User: The target is a DUF3866 family protein from Promicromonosporaceae, possibly one domain of it, and the binder is a 64-residue minibinder.

Target: MITWRTATVVSHAKAWTGAQELNVKLHTPLPGRPDDPHATVRALAYTQLVGTPHPGDHVLLNVSALARGLGTGGYALVVGLGQDSVAGP

Starting design: ERIIRALDDAVLESFTSDGTLTVRDGDRRYTFTNAVQAYEDKGTVSEFLSRANGVIYVIEAEYQ

This is the structural model for those sequences.
């Protein structure tokens, strides 16, 4: 199941060919973490697909890997930028 | 301005290193030619990101 979140980009972190790691502040807590309502998590953008988010930008994330990877650590995946929208059913 | 669509609960039929991904969602088959595997999950679910016809597809799929 895909779990969606929105977030604001805090900073860039590492980058490599085609990818930009980000630190982002979630607007809504991760599932199972209601006690951390504004968590900063790592996110990954595949820049040829979604572009490069910059600090202050709003991003749409798939956080399913974080929700599943309870002891492994993972990235939130950037799937869209602030002007993008998720299609309804 | 882009539209994002989700396919979650899809069946993974194939994914090759050239970015070709085929998944089935119910009776519908989808083929993508520029997919990246965004998360490698050995043994269960794989997550992909692709773009087709101006739409970004977020895909959660597993074999069988």
């Amino acid at each position: 199941m895909i779990t969606w979140r929105t977030a604001t980009v805090v900073s860039h972190a590492k980058a490599w060919t085609g990818a930009q790691e980000l630190n982002v502040k979630l607007h809504t807590p991760l599932p199972g973490r209601p006690d951390d309502p504004h968590a900063t998590v790592r996110a990954l953008a595949y820049t040829q697909l979604v572009g490069t988010p910059h600090p202050g930008d709003h991003v749409l994330l798939n956080v399913s890997a974080l929700a599943r990877g309870l002891g492994t650590g993972g990235y939130a995946l950037v799937v869209g930028l602030g002007q993008d929208s998720v299609a309804g059913p | 301005e882009r539209i994002i669509r989700a396919l979650d609960d899809a069946v993974l039929e194939s994914f090759t290193s050239d970015g070709t991904l085929t998944v089935r969602d119910g009776d519908r088959r989808y083929t993508f030619t520029n997919a990246v595997q965004a998360y490698e999950d050995k043994g269960t679910v794989s997550e992909f990101l692709s773009r087709a016809n101006g739409v970004i597809y977020v895909i959660e799929a597993e074999y069988q």

How does this design sit on the target?

Reply: All structures and binding effects here are computed, and none has been checked by experiment. The binder's N-terminal segment runs along target residues 83 to 87, joined by backbone hydrogen bonds. Binder Ile4 and Val58 cover target Trp4 and Val79, while binder Val36 and Leu49 meet the target's own Leu49. Binder Arg2 forms a salt bridge with target Asp84, and binder Glu47 and Glu60 pair with target Arg68.

User: What does E47Y+I56L do?

Reply: It is predicted to be harmless, with no clear gain, so neither replacement is kept. On a binder strand, Tyr47 trades the salt bridge to target Arg68 for packing against helical Ser64 and Ala65. Binder Leu56 reaches target Val79, which Ile56 only grazes. New packing may offset the lost charge pair.

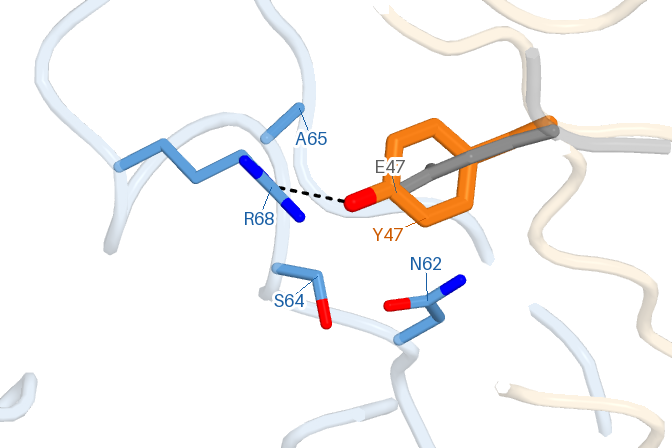
E47Y is shown near target Asn62, Ser64, Ala65 and Arg68, with the old side chain gray, the new one orange and target residues blue. The close-ups each come from a single predicted structure, whose polar contacts are dashed; the text counts only contacts that most of the models share.

User: And D8L+Q37N?

Reply: Predicted affinity decreases sharply, and no reliable pose emerges. Binder Asp8, in a loop, hydrogen-bonds to the backbone of target Ile2, which a leucine side chain cannot do. That may matter more than shortening binder Gln37, which hardly meets target Tyr46, but the effects are not separated.

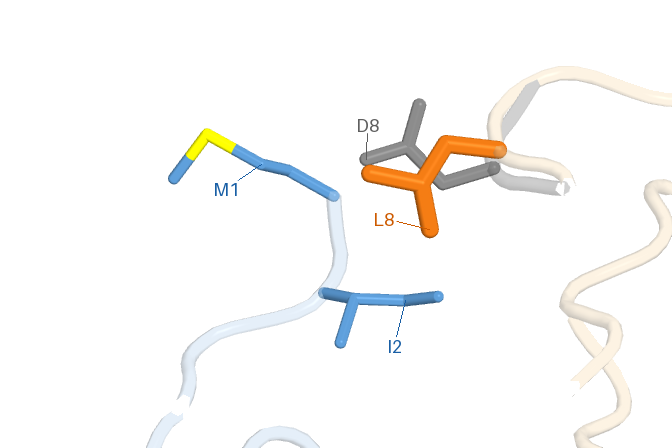
D8L is overlaid on the earlier design's pose beside target Met1 and Ile2.

User: How does E1Q+D8E fare?

Reply: This candidate is predicted to bind more tightly and becomes the best design so far. At the binder's tip, Gln1 packs against and hydrogen-bonds to target Gln83, in place of backbone bonds to Gln83 and Asp84. Binder Glu8 keeps its charge and rests on target Ile2, though without the earlier hydrogen bond or Met1 contact. Binder Leu49 also reaches target Leu77. Either replacement could supply the gain.

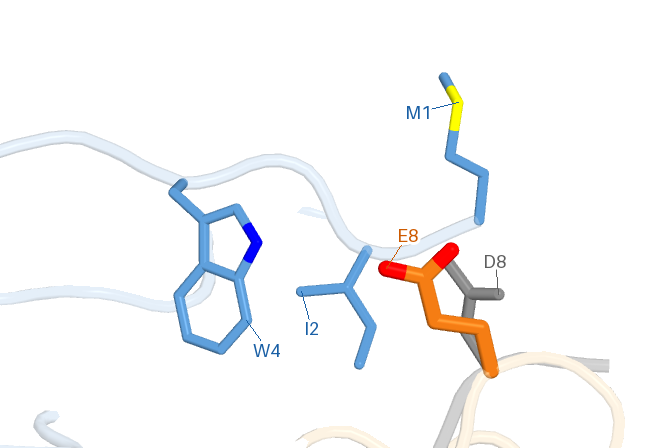
D8E appears with target Met1, Ile2 and Trp4.

User: What about R5V+A38S?

Reply: The pair is predicted to be very harmful, leaving no dependable pose. In the best design so far, binder Arg5 lies against target Ala87 and binder Ala38 against target Leu77. Valine may be too short for the first contact, and serine's hydroxyl may be a poor match for the second.

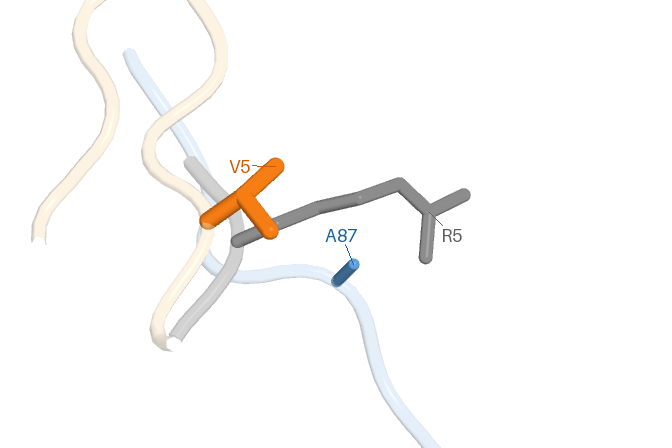
R5V is superimposed on the earlier design's pose next to target Ala87.

User: What happens with A6S+V45K?

Reply: Predicted affinity decreases, so the pair is dropped. Binder Ser6 touches target Trp4 as alanine does, and position 45 goes from brushing target Arg68 to brushing Met1. These contacts explain little. A hydroxyl against an aromatic ring, or a positive charge near Arg68, could be the cost.

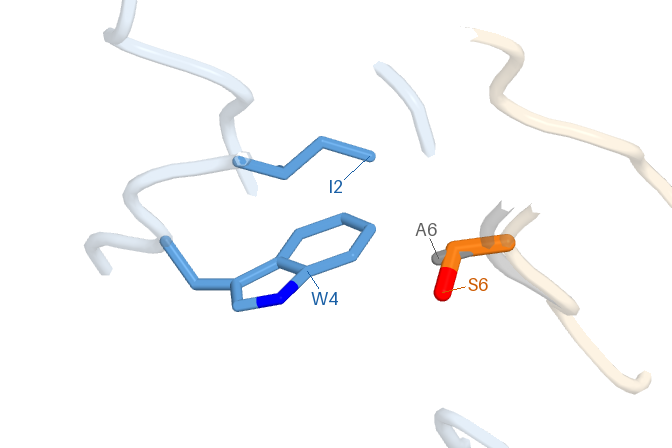
A6S is drawn alongside target Ile2 and Trp4.

User: And Q37R+S50A?

Reply: These replacements are predicted to be helpful, and both carry forward. Binder strand positions 37 and 50 only skim target Tyr46 and Leu49, respectively, before and after. The new contacts arise elsewhere: binder Glu8 and Arg51 hydrogen-bond to the backbones of target Ile2 and Gln48, respectively, and binder Tyr39 packs against target Arg68. The benefit may therefore be indirect.

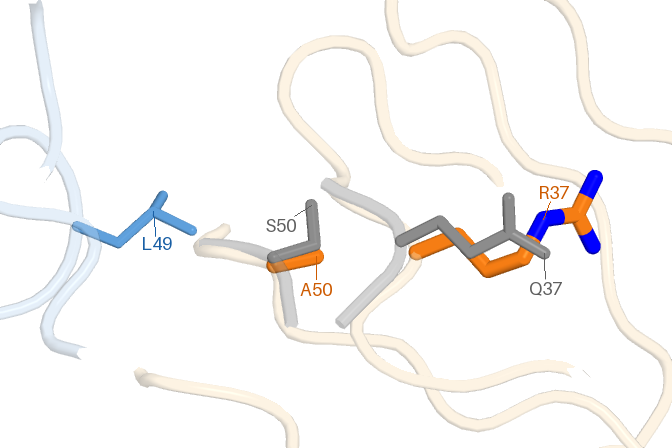
Q37R and S50A are shown with target Leu49.

User: How about E47K+R51K?

Reply: The candidate is predicted to bind far more weakly. Binder Glu47 hydrogen-bonds to target Asn62 and pairs with Arg68, whereas Lys47 only leans on Ala65. Binder Glu60 loses its bridge to Arg68 too, although binder Asp41 gains one. Binder Lys51 keeps the bond to target Leu49's backbone but misses Gln48. Since the candidate with Tyr47 tolerates losing a bridge, charge repulsion or the change at 51 is a likelier cause than that loss alone.

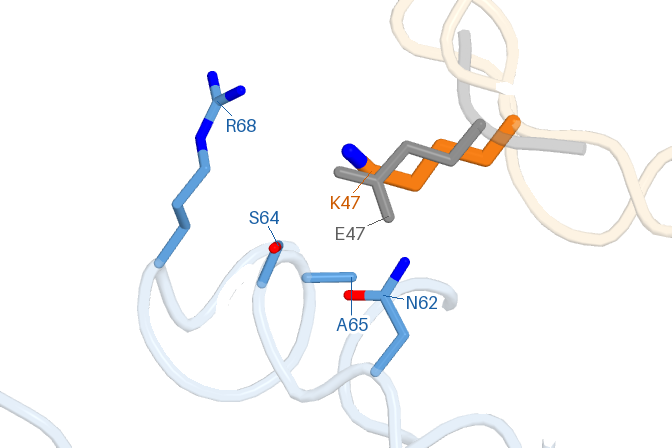
E47K is seen among target Asn62, Ser64, Ala65 and Arg68.

User: What is the effect of R2V+V58F?

Reply: It is predicted to be severely harmful, and the pose becomes uncertain. Binder Arg2 reaches from its loop to the backbones of target Leu49 and Val50 and to the charge of Asp84, which valine's side chain cannot replicate. Binder Val58 nestles among target Ile2, Trp4, Asn62 and Val79, where phenylalanine may be too bulky.

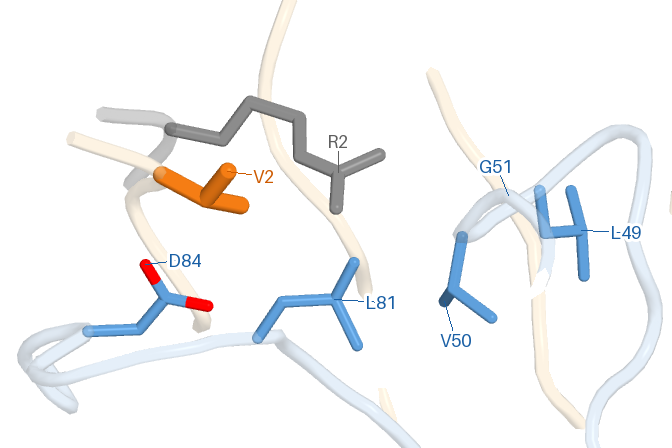
R2V is pictured with target Leu49, Val50, Gly51, Leu81 and Asp84.

User: And R51W+V58I?

Reply: Predicted affinity decreases steeply, with no trustworthy pose. Tryptophan probably cannot reproduce binder Arg51's hydrogen bonds to the backbone of target Gln48 and Leu49. Isoleucine adds just one carbon at binder position 58, which could crowd a snug site, though the change at 51 might explain the whole loss.

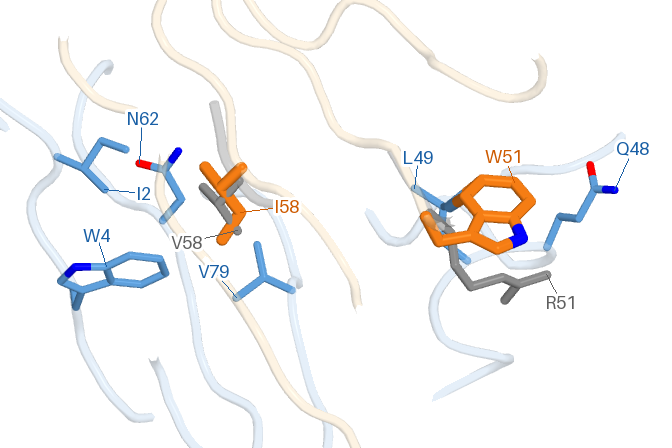
V58I and R51W are displayed with target Ile2, Trp4, Gln48, Leu49, Asn62 and Val79.

User: What does V36E+V45I do?

Reply: Predicted affinity increases, making this the best design so far. Binder Glu36 preserves valine's packing against target Tyr46 and Leu49, presumably through the nonpolar stem of its side chain. The longer binder Ile45 now rests on target Arg68, and binder Arg37 gains a backbone hydrogen bond to target Tyr46. The two replacements' shares cannot be told apart.

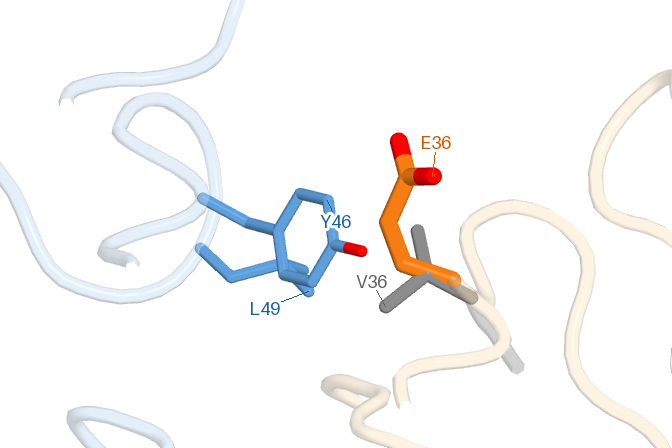
V36E is shown beside target Tyr46 and Leu49.

User: How does I4R+E36A fare?

Reply: It is predicted to bind much more weakly, without a convincing pose. Ile4, on the binder's first strand, covers target Trp4, Val79 and Val86, a hydrophobic patch likely to resist arginine's charge. Alanine at binder position 36 also offers less surface to target Tyr46 and Leu49.

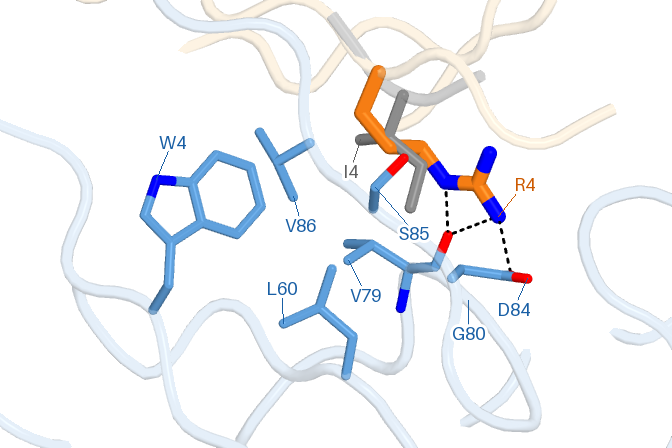
I4R appears near target Trp4, Leu60, Val79, Asp84 and Val86.

User: What about A6L+E36D?

Reply: This pair is predicted to be strongly harmful. Binder Leu6 adds target Ile2 and Val86 to alanine's contact with Trp4, but binder Ile4 loses Trp4 and binder Ile3 loses target Ala87. The larger side chain may push the strand out of place. Binder Asp36, shorter than glutamate, also keeps target Tyr46 but loses Leu49.

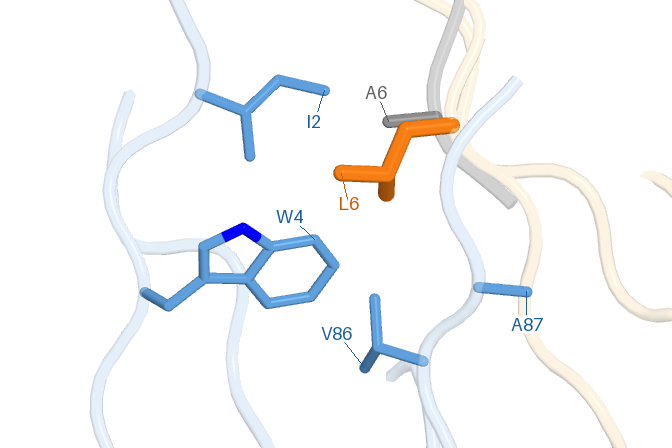
A6L is drawn with target Ile2, Trp4, Val86 and Ala87.

User: And N34H+L49I?

Reply: Predicted affinity is essentially unchanged, and the best design so far stands. In a binder loop, His34 makes less contact with target Leu49 than asparagine does. Binder Ile49 retains target Leu49, Leu77 and Val79 and adds Tyr46, suggesting that this hydrophobic surface accepts either leucine or isoleucine.

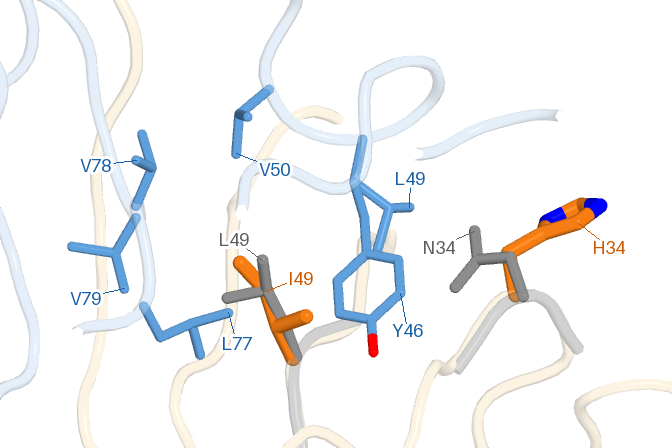
L49I and N34H are seen with target Tyr46, Leu49, Leu77 and Val79.

User: What happens with E36V+R37E?

Reply: A large decrease in affinity is predicted. Binder Val36 still packs against target Tyr46 and Leu49, while binder Glu37 lacks Arg37's backbone bond to Tyr46. Earlier designs accommodate Val36, so the charge reversal at 37 is the stronger suspect, although the contacts hardly account for so large a drop.

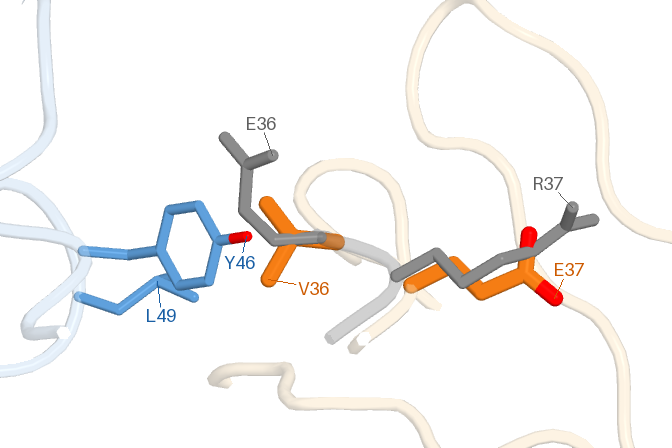
E36V and R37E are pictured beside target Tyr46 and Leu49.

User: How about R2H+E36N?

Reply: The candidate is predicted to bind far more weakly. Binder His2 still hydrogen-bonds to target Asp84 but loses the salt bridge and the bonds to the backbones of Leu49, Val50 and Ser85. Histidine is shorter than arginine and usually uncharged, so it probably cannot span this site. Binder Asn36, like aspartate, touches target Tyr46 but not Leu49.

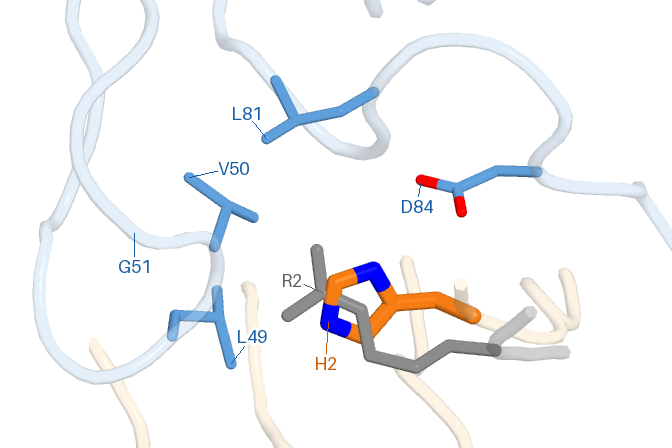
R2H is shown with target Leu49, Val50, Gly51, Leu81 and Asp84.

User: And I4K+R51L?

Reply: These replacements are predicted to be very harmful. Binder Lys4 forms a salt bridge with target Asp84, but gives up isoleucine's hydrophobic packing and its backbone bonds to Ser85 and Ala87. Binder Leu51 loses arginine's hydrogen bonds, and binder Arg2 lets go of the backbone of target Leu49 and Val50. The new charge pair seems a poor exchange.

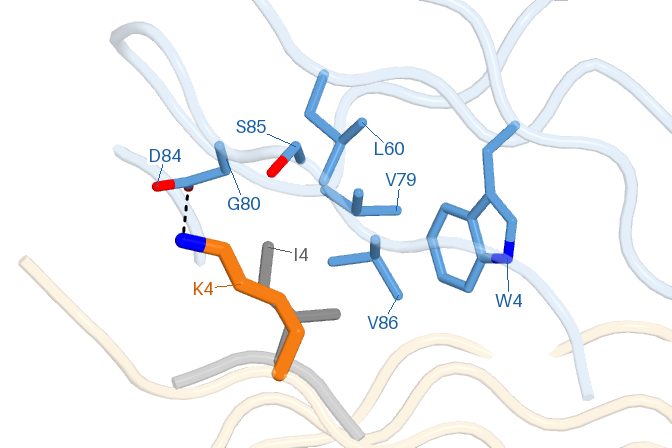
I4K is displayed among target Trp4, Leu60, Val79, Asp84 and Val86.

User: Which design comes out best overall?

Reply: The one carrying E1Q+D8E+V36E+Q37R+V45I+S50A. It is predicted to bind much more tightly than the starting design, and its interface is modeled with confidence.

Final design: QRIIRALEDAVLESFTSDGTLTVRDGDRRYTFTNAERAYEDKGTISEFLARANGVIYVIEAEYQ

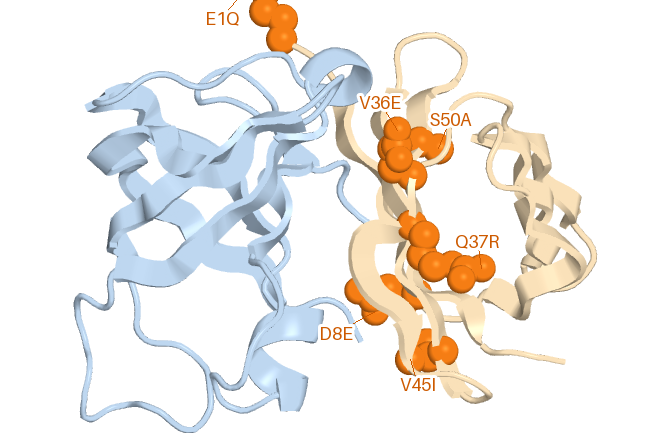
The whole final complex shows the target in pale blue, the binder in pale orange and the side chains that differ from the start as orange spheres.

User: What does this target want from a binder?

Reply: Replacements come in pairs, so preferences at single positions are inferences. The predictions favor a strand paired with target residues 85 to 87, and aliphatic side chains over target Trp4, Leu49, Leu77 and Val79: binder Ile4, Val58 and leucine or isoleucine at 49, flanked by small alanines at 6 and 38.

Around that core, they favor binder Arg2 and Arg51 for hydrogen bonds to the backbone of target residues 48 to 50, with Arg2 also pairing with Asp84. Target Arg68 suits binder Glu47, Glu60 and Ile45, though tyrosine at 47 seems tolerable. The best combination also has binder Glu8 by target Ile2, Glu36 reaching both target Tyr46 and Leu49, and Arg37 beside it.

The predictions argue against positive charge at binder positions 4, 45 and 47, extra bulk at 6 and 58, short polar side chains at 36, negative charge at 37, and giving up the arginine at 2 or 51.